Mutational analysis of a minibinder against an anti-sigma factor antagonist

A binder at this site had to cover a nonpolar helical surface while accommodating the lysines, arginines and scattered acidic residues around it. The target was an anti-sigma factor antagonist from the Terrabacteria group, possibly one domain of a larger protein, and the binder was an 81-residue helical miniprotein. All structures and effects on binding described here were computed by a prediction model, not measured in the laboratory.

Target sequence: MELDVRATRENGVCVLELHGEVDVYTSPALKERLVAAIEDGCNDIVVALDGVGFIDSSGLGVLVGGLRRAKERGGAIRLVCTRDNILKIFRITGLDKVFPTFATLEEAKEF

Starting binder sequence: SSEEEEERIKRRLEEAFEKLFDILERDLGPGVAERLRRRLERLRREFGGSLERVLRILRLIEEFLEALEREEEEEEEEEEE

The two are predicted to dock like this:
């Protein structure tokens, strides 16, 4: 039920590193950080999920909503994830075809 | 019968996927729904007669649809400000 979000900005790319769980109780905090990054002019965002043990439909909805906002400004959201339980959720929902997903932060930043 | 109930559940799951794919294509661009429908064809083989797995997937997709609607409603309220 806790989520920590660390944000950094490098070369026009904002990185949101997540630790904990994303659910109905924590997804509003994730949304606030995504919206804040976009409003601060960072339209290319990397969301790092390797610290996330669980994500539910609320978290998925926030990610899609964030992508919609970023695309309105010509930007994108990319993911870093190597956790099989999370990757299965993206595969089942089709989000693996929607979000470019990488095994490392360096790959996601260079995309 | 239980066979009829299973078929209703599978039909509901396919309907939920179609709604999801339509929303994602509307929001993210042309061609998205077609790619995802091809993925669904492959996923049917993975459903393998396990009603329990089908039900878990149905719950996930329906909850995701609700979450997408909620996010859209919140964005509309923000734009009205």
């Amino acid at each position: 039920m806790e989520l920590d979000v660390r944000a950094t900005r490098e070369n026009g790319v904002c990185v949101l590193e997540l630790h904990g769980e994303v659910d109905v109780y924590t997804s509003p905090a994730l949304k606030e950080r995504l919206v804040a990054a976009i409003e601060d002019g960072c339209n290319d965002i990397v969301v790092a999920l390797d610290g996330v043990g669980f994500i539910d439909s609320s978290g998925l909805g926030v990610l899609v909503g964030g992508l919609r906002r970023a695309k309105e400004r010509g930007g994108a959201i990319r993911l870093v994830c190597t956790r099989d339980n999370i990757l299965k959720i993206f595969r089942i929902t089709g989000l693996d075809k929607v979000f470019p997903t990488f095994a490392t932060l360096e790959e996601a930043k260079e995309f | 019968s239980s066979e009829e109930e299973e078929e209703r559940i599978k039909r509901r799951l396919e309907e939920a996927f179609e709604k999801l794919f339509d929303i994602l294509e509307r929001d993210l661009g042309p061609g998205v729904a077609e790619r995802l429908r091809r993925r669904l064809e492959r996923l049917r083989r993975e459903f393998g007669g396990s009603l329990e797995r089908v039900l878990r997937i149905l719950r996930l997709i329906e909850e995701f649809l609700e979450a997408l609607e909620r996010e859209e409603e919140e964005e509309e309220e923000e734009e009205e400000e």

In the starting model, the binder's Phe64 lay against target Leu60, Val64, Thr93 and Leu95, while glutamates further along its third helix faced target Lys31, Arg68 and Arg69. Each trial introduced a mutation into the baseline, the best design up to that point, and was compared with it.

Trial 1. The mutation p.Arg44Met replaced an arginine in the binder's second helix that had no stable contact with the target. Predicted binding was essentially unchanged, and the starting design remained the baseline. Methionine made no lasting contact either, suggesting that the charge at this position mattered little to the interface.

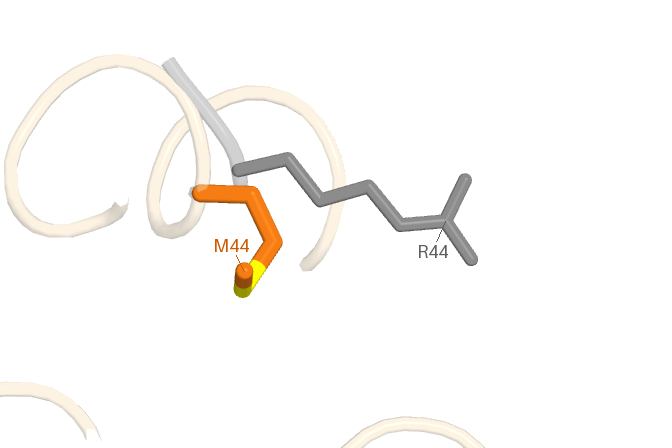
Close-up of p.Arg44Met, with the old side chain in gray and the new one in orange; target residues, blue in these close-ups, are too distant to appear here. The close-ups each come from a single predicted structure, whose polar contacts are dashed; a bond that most other predictions lack is treated as absent in the text.

Trial 2. Binder Leu40, also in the second helix and without a persistent target contact, was changed by p.Leu40Phe. The variant was predicted to bind better and became the baseline. Phe40 likewise did not engage the target, and the backbone hydrogen bond from binder Leu28 to target Lys71 disappeared, so the contacts did not explain the gain. The larger ring may have altered packing within the binder.

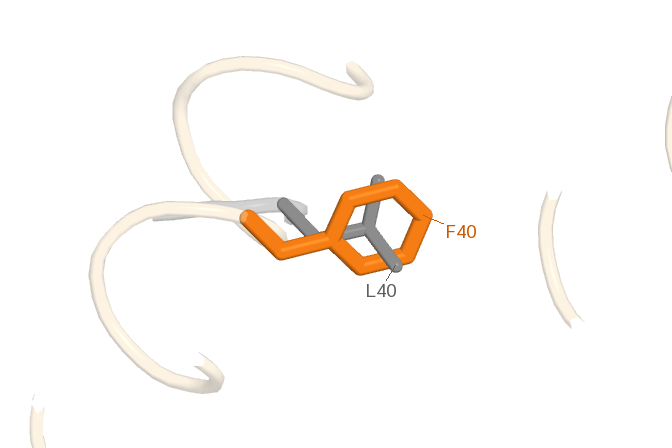
Close-up of p.Leu40Phe, with no target residue near enough to be drawn.

Trial 3. In the first helix, p.Asp27Ile replaced an aspartate that rested against target Arg68. The modelled interface improved, and the mutation was carried forward. Ile27 touched target Val64 as well as Arg68, so a branched hydrocarbon probably extended the nonpolar contact along the arginine's aliphatic stem. Binder Leu28 regained its hydrogen bond to Lys71 but left Val98, and binder Glu71 and Glu78 formed salt bridges with target Arg69 and Arg68, respectively.

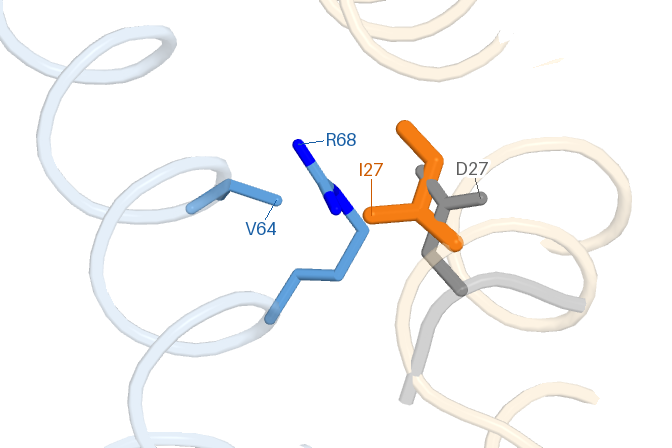
The p.Asp27Ile site beside target Val64 and Arg68.

Trial 4. The third-helix mutation p.Glu75Leu removed a glutamate that lay against target Arg68 and formed a salt bridge with it, while also sitting near target Glu72. This design was predicted to bind better and was adopted as the baseline. Leu75 nestled against Arg68 and Arg69, and binder Glu79 took over the ion pairing with Arg68, which Glu78 also gave up. Binder Ile27 gained a backbone hydrogen bond to Arg68, and Leu28 returned to Val98. Leucine plausibly suited the arginine stems while relieving repulsion from Glu72.

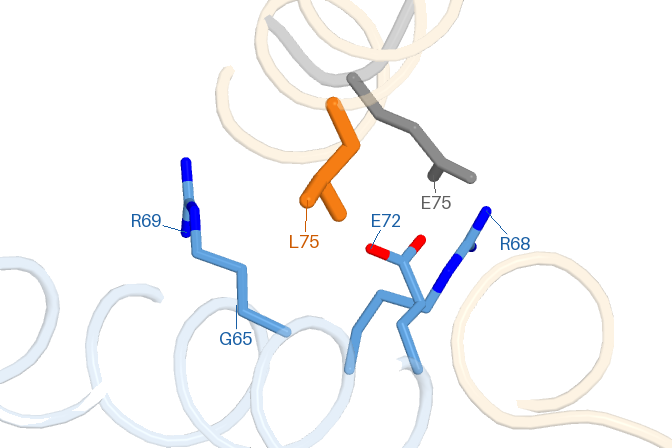
The p.Glu75Leu site with target Gly65, Arg68, Arg69 and Glu72.

Trial 5. With p.Phe17Tyr, a hydroxyl was added to a first-helix ring that only grazed target Ile92. The modelled interface was comparable, and the baseline was kept. Tyr17 hydrogen-bonded to the Ile92 backbone, and binder Leu24 reached target Leu95. The new bond may only have repaid the cost of removing water from its polar partners.

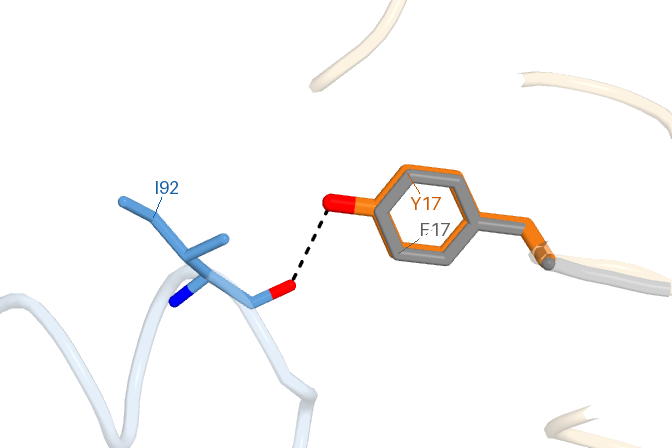
The p.Phe17Tyr site next to target Ile92.

Trial 6. Binder Arg42, in the second helix, sat near the like charge of target Arg91 and was replaced through p.Arg42Met. Predicted binding stayed level, so the mutation was not retained. Met42 had no stable target contact, and binder Leu28 slipped off Val98. Repulsion between these flexible arginines was probably weak to begin with.

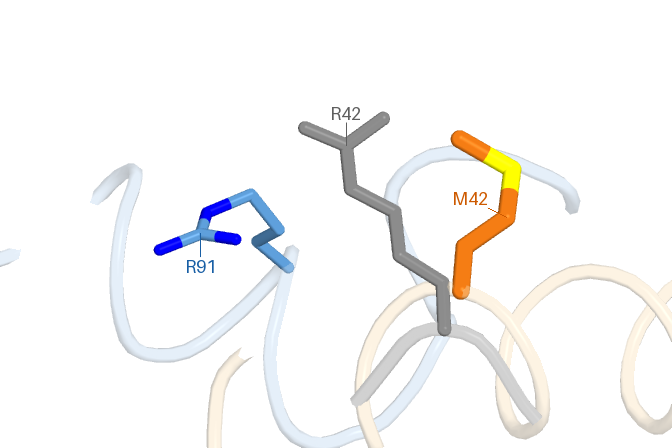
The p.Arg42Met site and target Arg91.

Trial 7. The mutation p.Phe47Leu shrank a second-helix residue that had no sustained contact with the target. The modelled interface neither improved nor deteriorated, leaving the baseline in place. Leu47 also stayed clear of the target, and presumably either nonpolar residue served the binder adequately here.

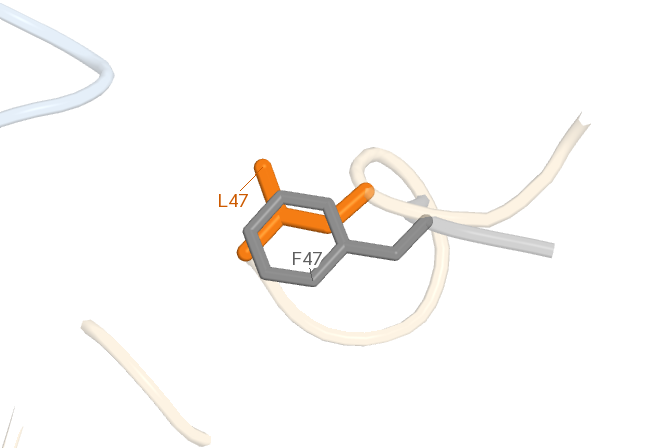
Close-up of p.Phe47Leu, with no target residue within drawing range.

Trial 8. In the third helix, p.Glu63Ser shortened a residue that brushed target Ser57. The variant was predicted to bind about as well as the baseline and was set aside. A backbone hydrogen bond linked Ser63 with Ser57, and binder Leu24 met target Leu95. Such a polar contact may have offered little advantage over hydrogen bonding to water.

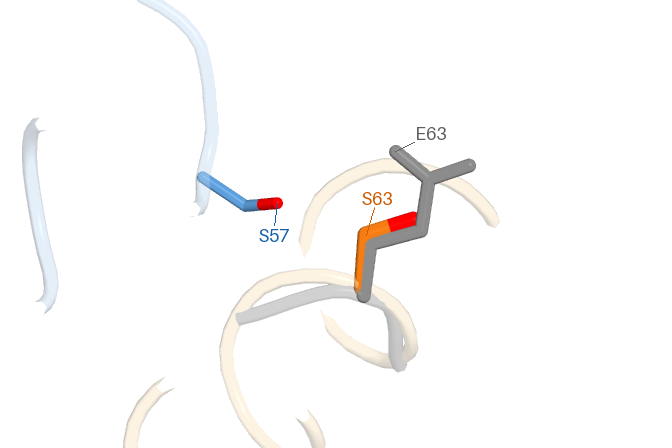
The p.Glu63Ser site beside target Ser57.

Trial 9. Binder Ile57, which rested on target Ile92 from the third helix, was altered by p.Ile57Met. No appreciable change in binding was predicted, and isoleucine was kept. Met57 preserved the Ile92 contact, while binder Leu20 reached target Thr93 and binder Glu46 lost its salt bridge to Arg91. The position appeared to accept either shape of nonpolar side chain.

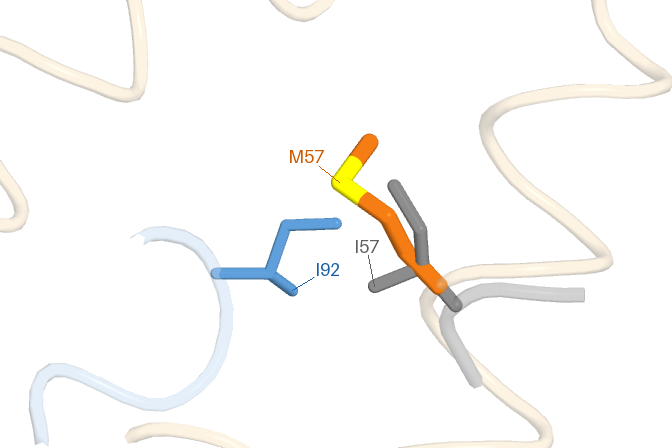
The p.Ile57Met site against target Ile92.

Trial 10. The mutation p.Leu36Asp placed an acid in the second helix, where leucine had lain over target Gly94. Predicted binding was similar, and the baseline stood. Asp36 had no stable target contact. Binder Leu20, Leu24 and Val32 reached target Thr93, Leu95 and Val98, respectively, whereas Leu28 left Val98 and Arg39 parted from Asp96 and Arg91. This rearrangement may have compensated for the missing leucine.

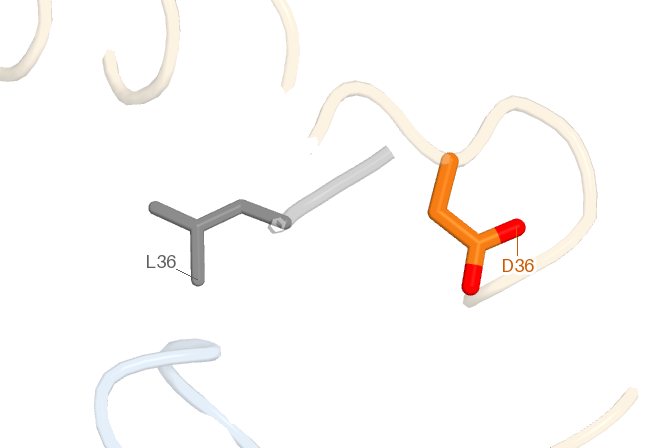
Close-up of p.Leu36Asp, with the old binder laid onto the new pose and no target residue close enough to show.

Trial 11. Binder Leu75, lying against target Arg68 and Arg69, was enlarged by p.Leu75Trp. The modelled interface deteriorated, and leucine was retained. Trp75 stayed on Arg68 and hydrogen-bonded to target Glu72, but the packing against Arg69 was lost, as was binder Glu74's salt bridge to that residue. The rigid indole probably fitted the arginine pair less well than leucine did.

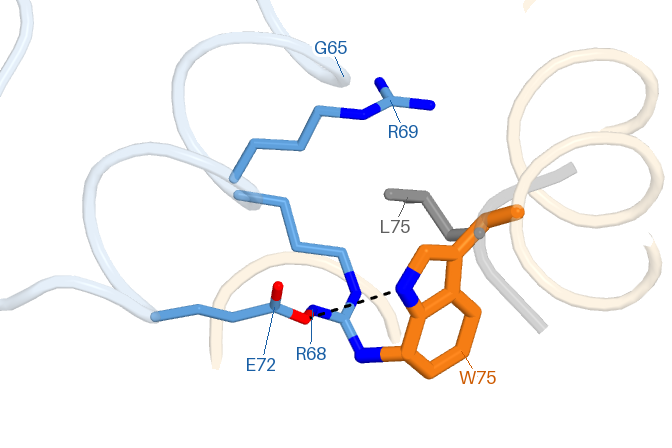
The p.Leu75Trp site with target Gly65, Arg68, Arg69 and Glu72.

Trial 12. In p.Ala67Asn, an amide replaced a third-helix alanine that made glancing contact with target Ser57, Ser58 and Gly61. Binding was predicted to be much the same, and the baseline did not change. Asn67 settled against both serines and hydrogen-bonded to Ser57. There was evidently room for it, although desolvation may have offset the added contact.

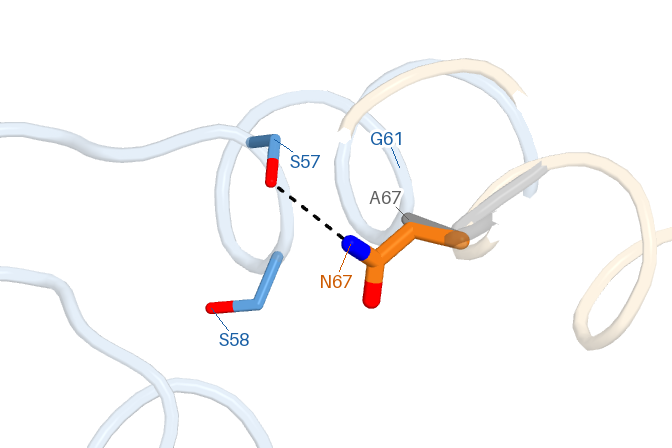
The p.Ala67Asn site facing target Ser57, Ser58 and Gly61.

Trial 13. The mutation p.Glu79Gln neutralized a residue near the binder's C terminus that paired with target Arg68 and lay close to target Glu72. The modelled interface held steady, and the variant was not pursued. Gln79 only skimmed these residues, so the loss of an attraction and of a repulsion may have roughly cancelled.

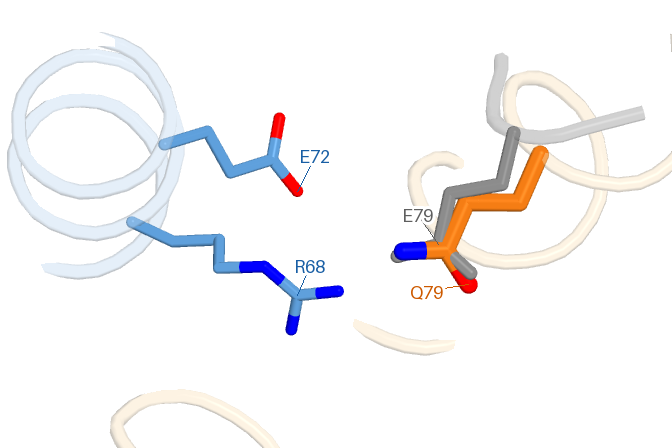
The p.Glu79Gln site with target Arg68 and Glu72.

Trial 14. Binder Glu71, in the third helix, lay on target Gly61 and formed salt bridges with Lys31 and Arg69 before the mutation p.Glu71Gln. The variant was predicted to bind similarly, so the baseline remained. Gln71 kept the Gly61 contact without the salt bridges; binder Glu74 also released Arg69, and Ala67 moved against Ser57. A neutral side chain of the same shape was apparently sufficient.

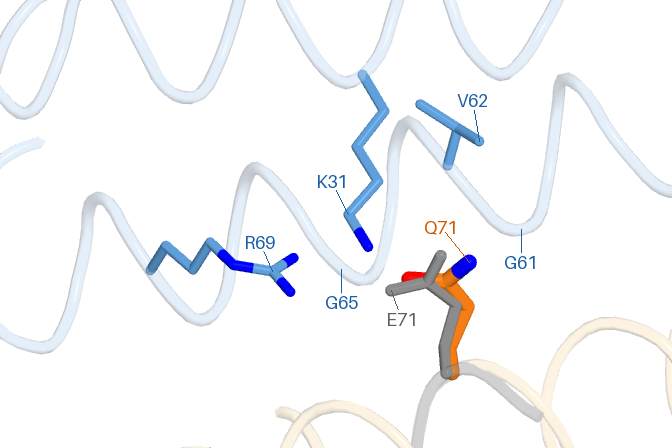
The p.Glu71Gln site among target Lys31, Gly61, Val62, Gly65 and Arg69.

Trial 15. The first-helix mutation p.Arg26Lys exchanged one basic residue for another at a position in marginal contact with target Arg68. Predicted binding did not shift appreciably, and arginine was kept. Lys26 was equally peripheral, which probably explained why the exchange mattered so little.

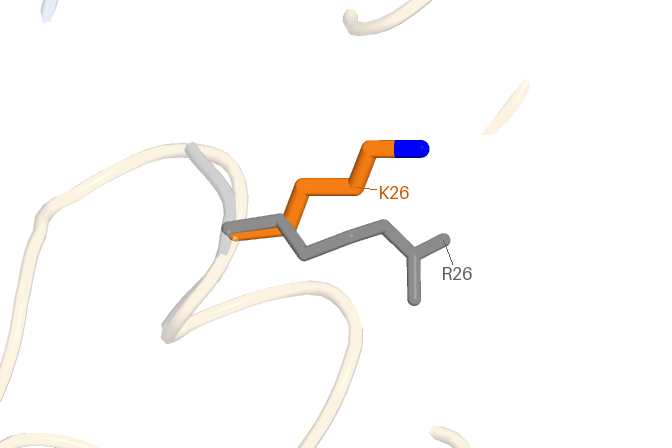
Close-up of p.Arg26Lys, with no target residue near enough to be drawn.

Trial 16. With p.Glu71Arg, the charge was reversed on the binder residue that covered target Gly61 and paired with Lys31 and Arg69. The variant was predicted to bind far worse and was discarded. It could not be placed reliably on the target, so no new contacts could be assigned. Because glutamine had been tolerated, the likely cause was a bulky cation between basic residues, rather than the loss of salt bridges alone.

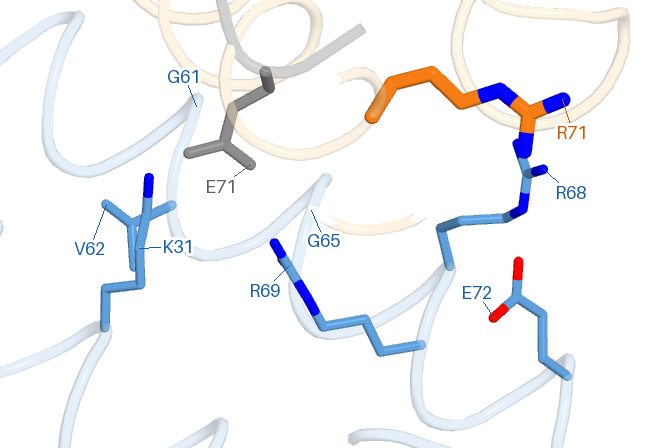
The p.Glu71Arg variant laid onto the earlier design's pose, near target Lys31, Gly61, Arg68 and Arg69.

Trial 17. Binder Leu60, which contacted target Ile92 and Thr93 from the third helix, was changed by p.Leu60Met. The modelled interface was about equal to that of the baseline, which was retained. Met60 kept Ile92 but not Thr93, and binder Ala67 closed on Ser57. Preserving nonpolar contact with Ile92 seemed to be enough.

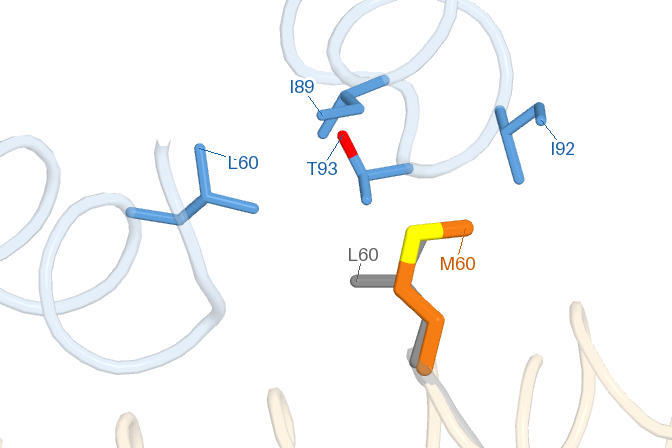
The binder's p.Leu60Met site with target Leu60, Ile89, Ile92 and Thr93.

Trial 18. The mutation p.Leu36Glu replaced the second-helix leucine lying over target Gly94. This variant was predicted to bind worse and was not carried forward. Glu36 lay against Gly94 and Lys97 without forming a salt bridge, and binder Leu28 lost Val98. Since aspartate had been tolerated while staying clear of the target, the longer acid may have pressed an uncompensated charge against the surface.

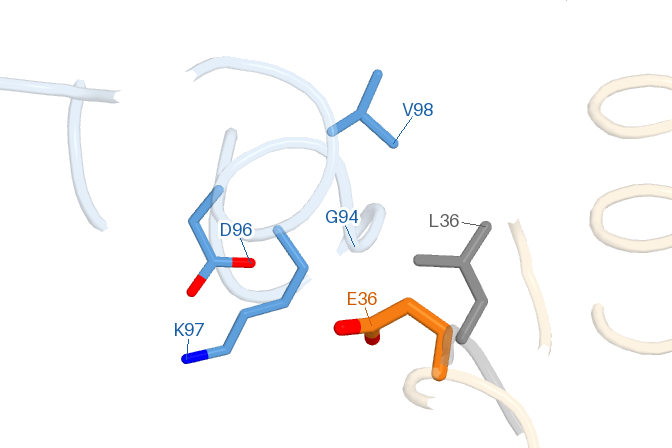
The p.Leu36Glu site near target Gly94, Asp96, Lys97 and Val98.

Trial 19. Near the end of the third helix, p.Glu78Arg reversed the charge of a residue paired with target Arg69. Predicted binding was little affected, and the baseline was kept. Arg78 approached the like charges of Arg68 and Arg69 but formed a salt bridge with target Glu72, while binder Leu28 lost Val98. Attraction and repulsion may have balanced at this peripheral position.

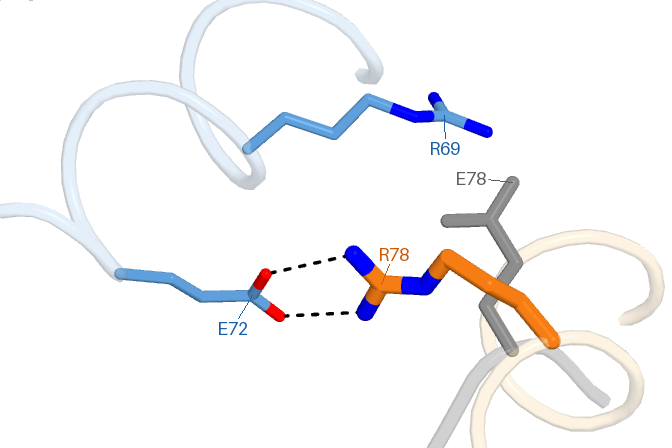
The p.Glu78Arg site with target Arg69 and Glu72.

The best design overall was that of trial 4, carrying p.Asp27Ile+p.Leu40Phe+p.Glu75Leu. It was predicted to bind far better than the starting design, and its interface was modelled with confidence.

Final binder sequence: SSEEEEERIKRRLEEAFEKLFDILERILGPGVAERLRRRFERLRREFGGSLERVLRILRLIEEFLEALEREEEELEEEEEE

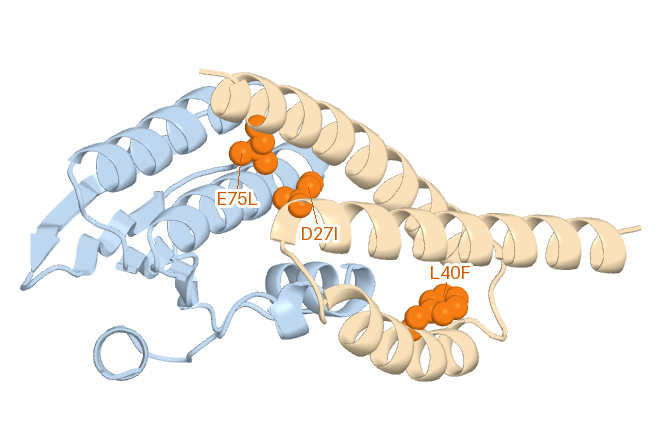
The final complex, with the target in pale blue, the binder in pale orange and the side chains that differ from the start as orange spheres.

The predictions favored a nonpolar center extending onto the stems of the target's arginines. Binder Phe64 covered target Leu60, Val64, Thr93 and Leu95, supported by Leu24, Leu28, Ile61 and Leu68, although none of these binder residues was varied. Binder positions 57 and 60 accepted methionine as well as their branched residues against target Ile92. Medium-sized aliphatic side chains were preferred to acids at positions 27 and 75, with isoleucine on target Val64 and Arg68, and leucine on Arg68 and Arg69. Phenylalanine was favored over leucine at position 40, without direct target contact.

At binder position 71, facing target Lys31 and Arg69, the predictions supported glutamate or glutamine and strongly disfavored arginine. They also argued against tryptophan at 75 and glutamate at 36. Extra hydrogen bonds from positions 17, 63 and 67, and charge changes at 42, 78 and 79, brought no predicted advantage.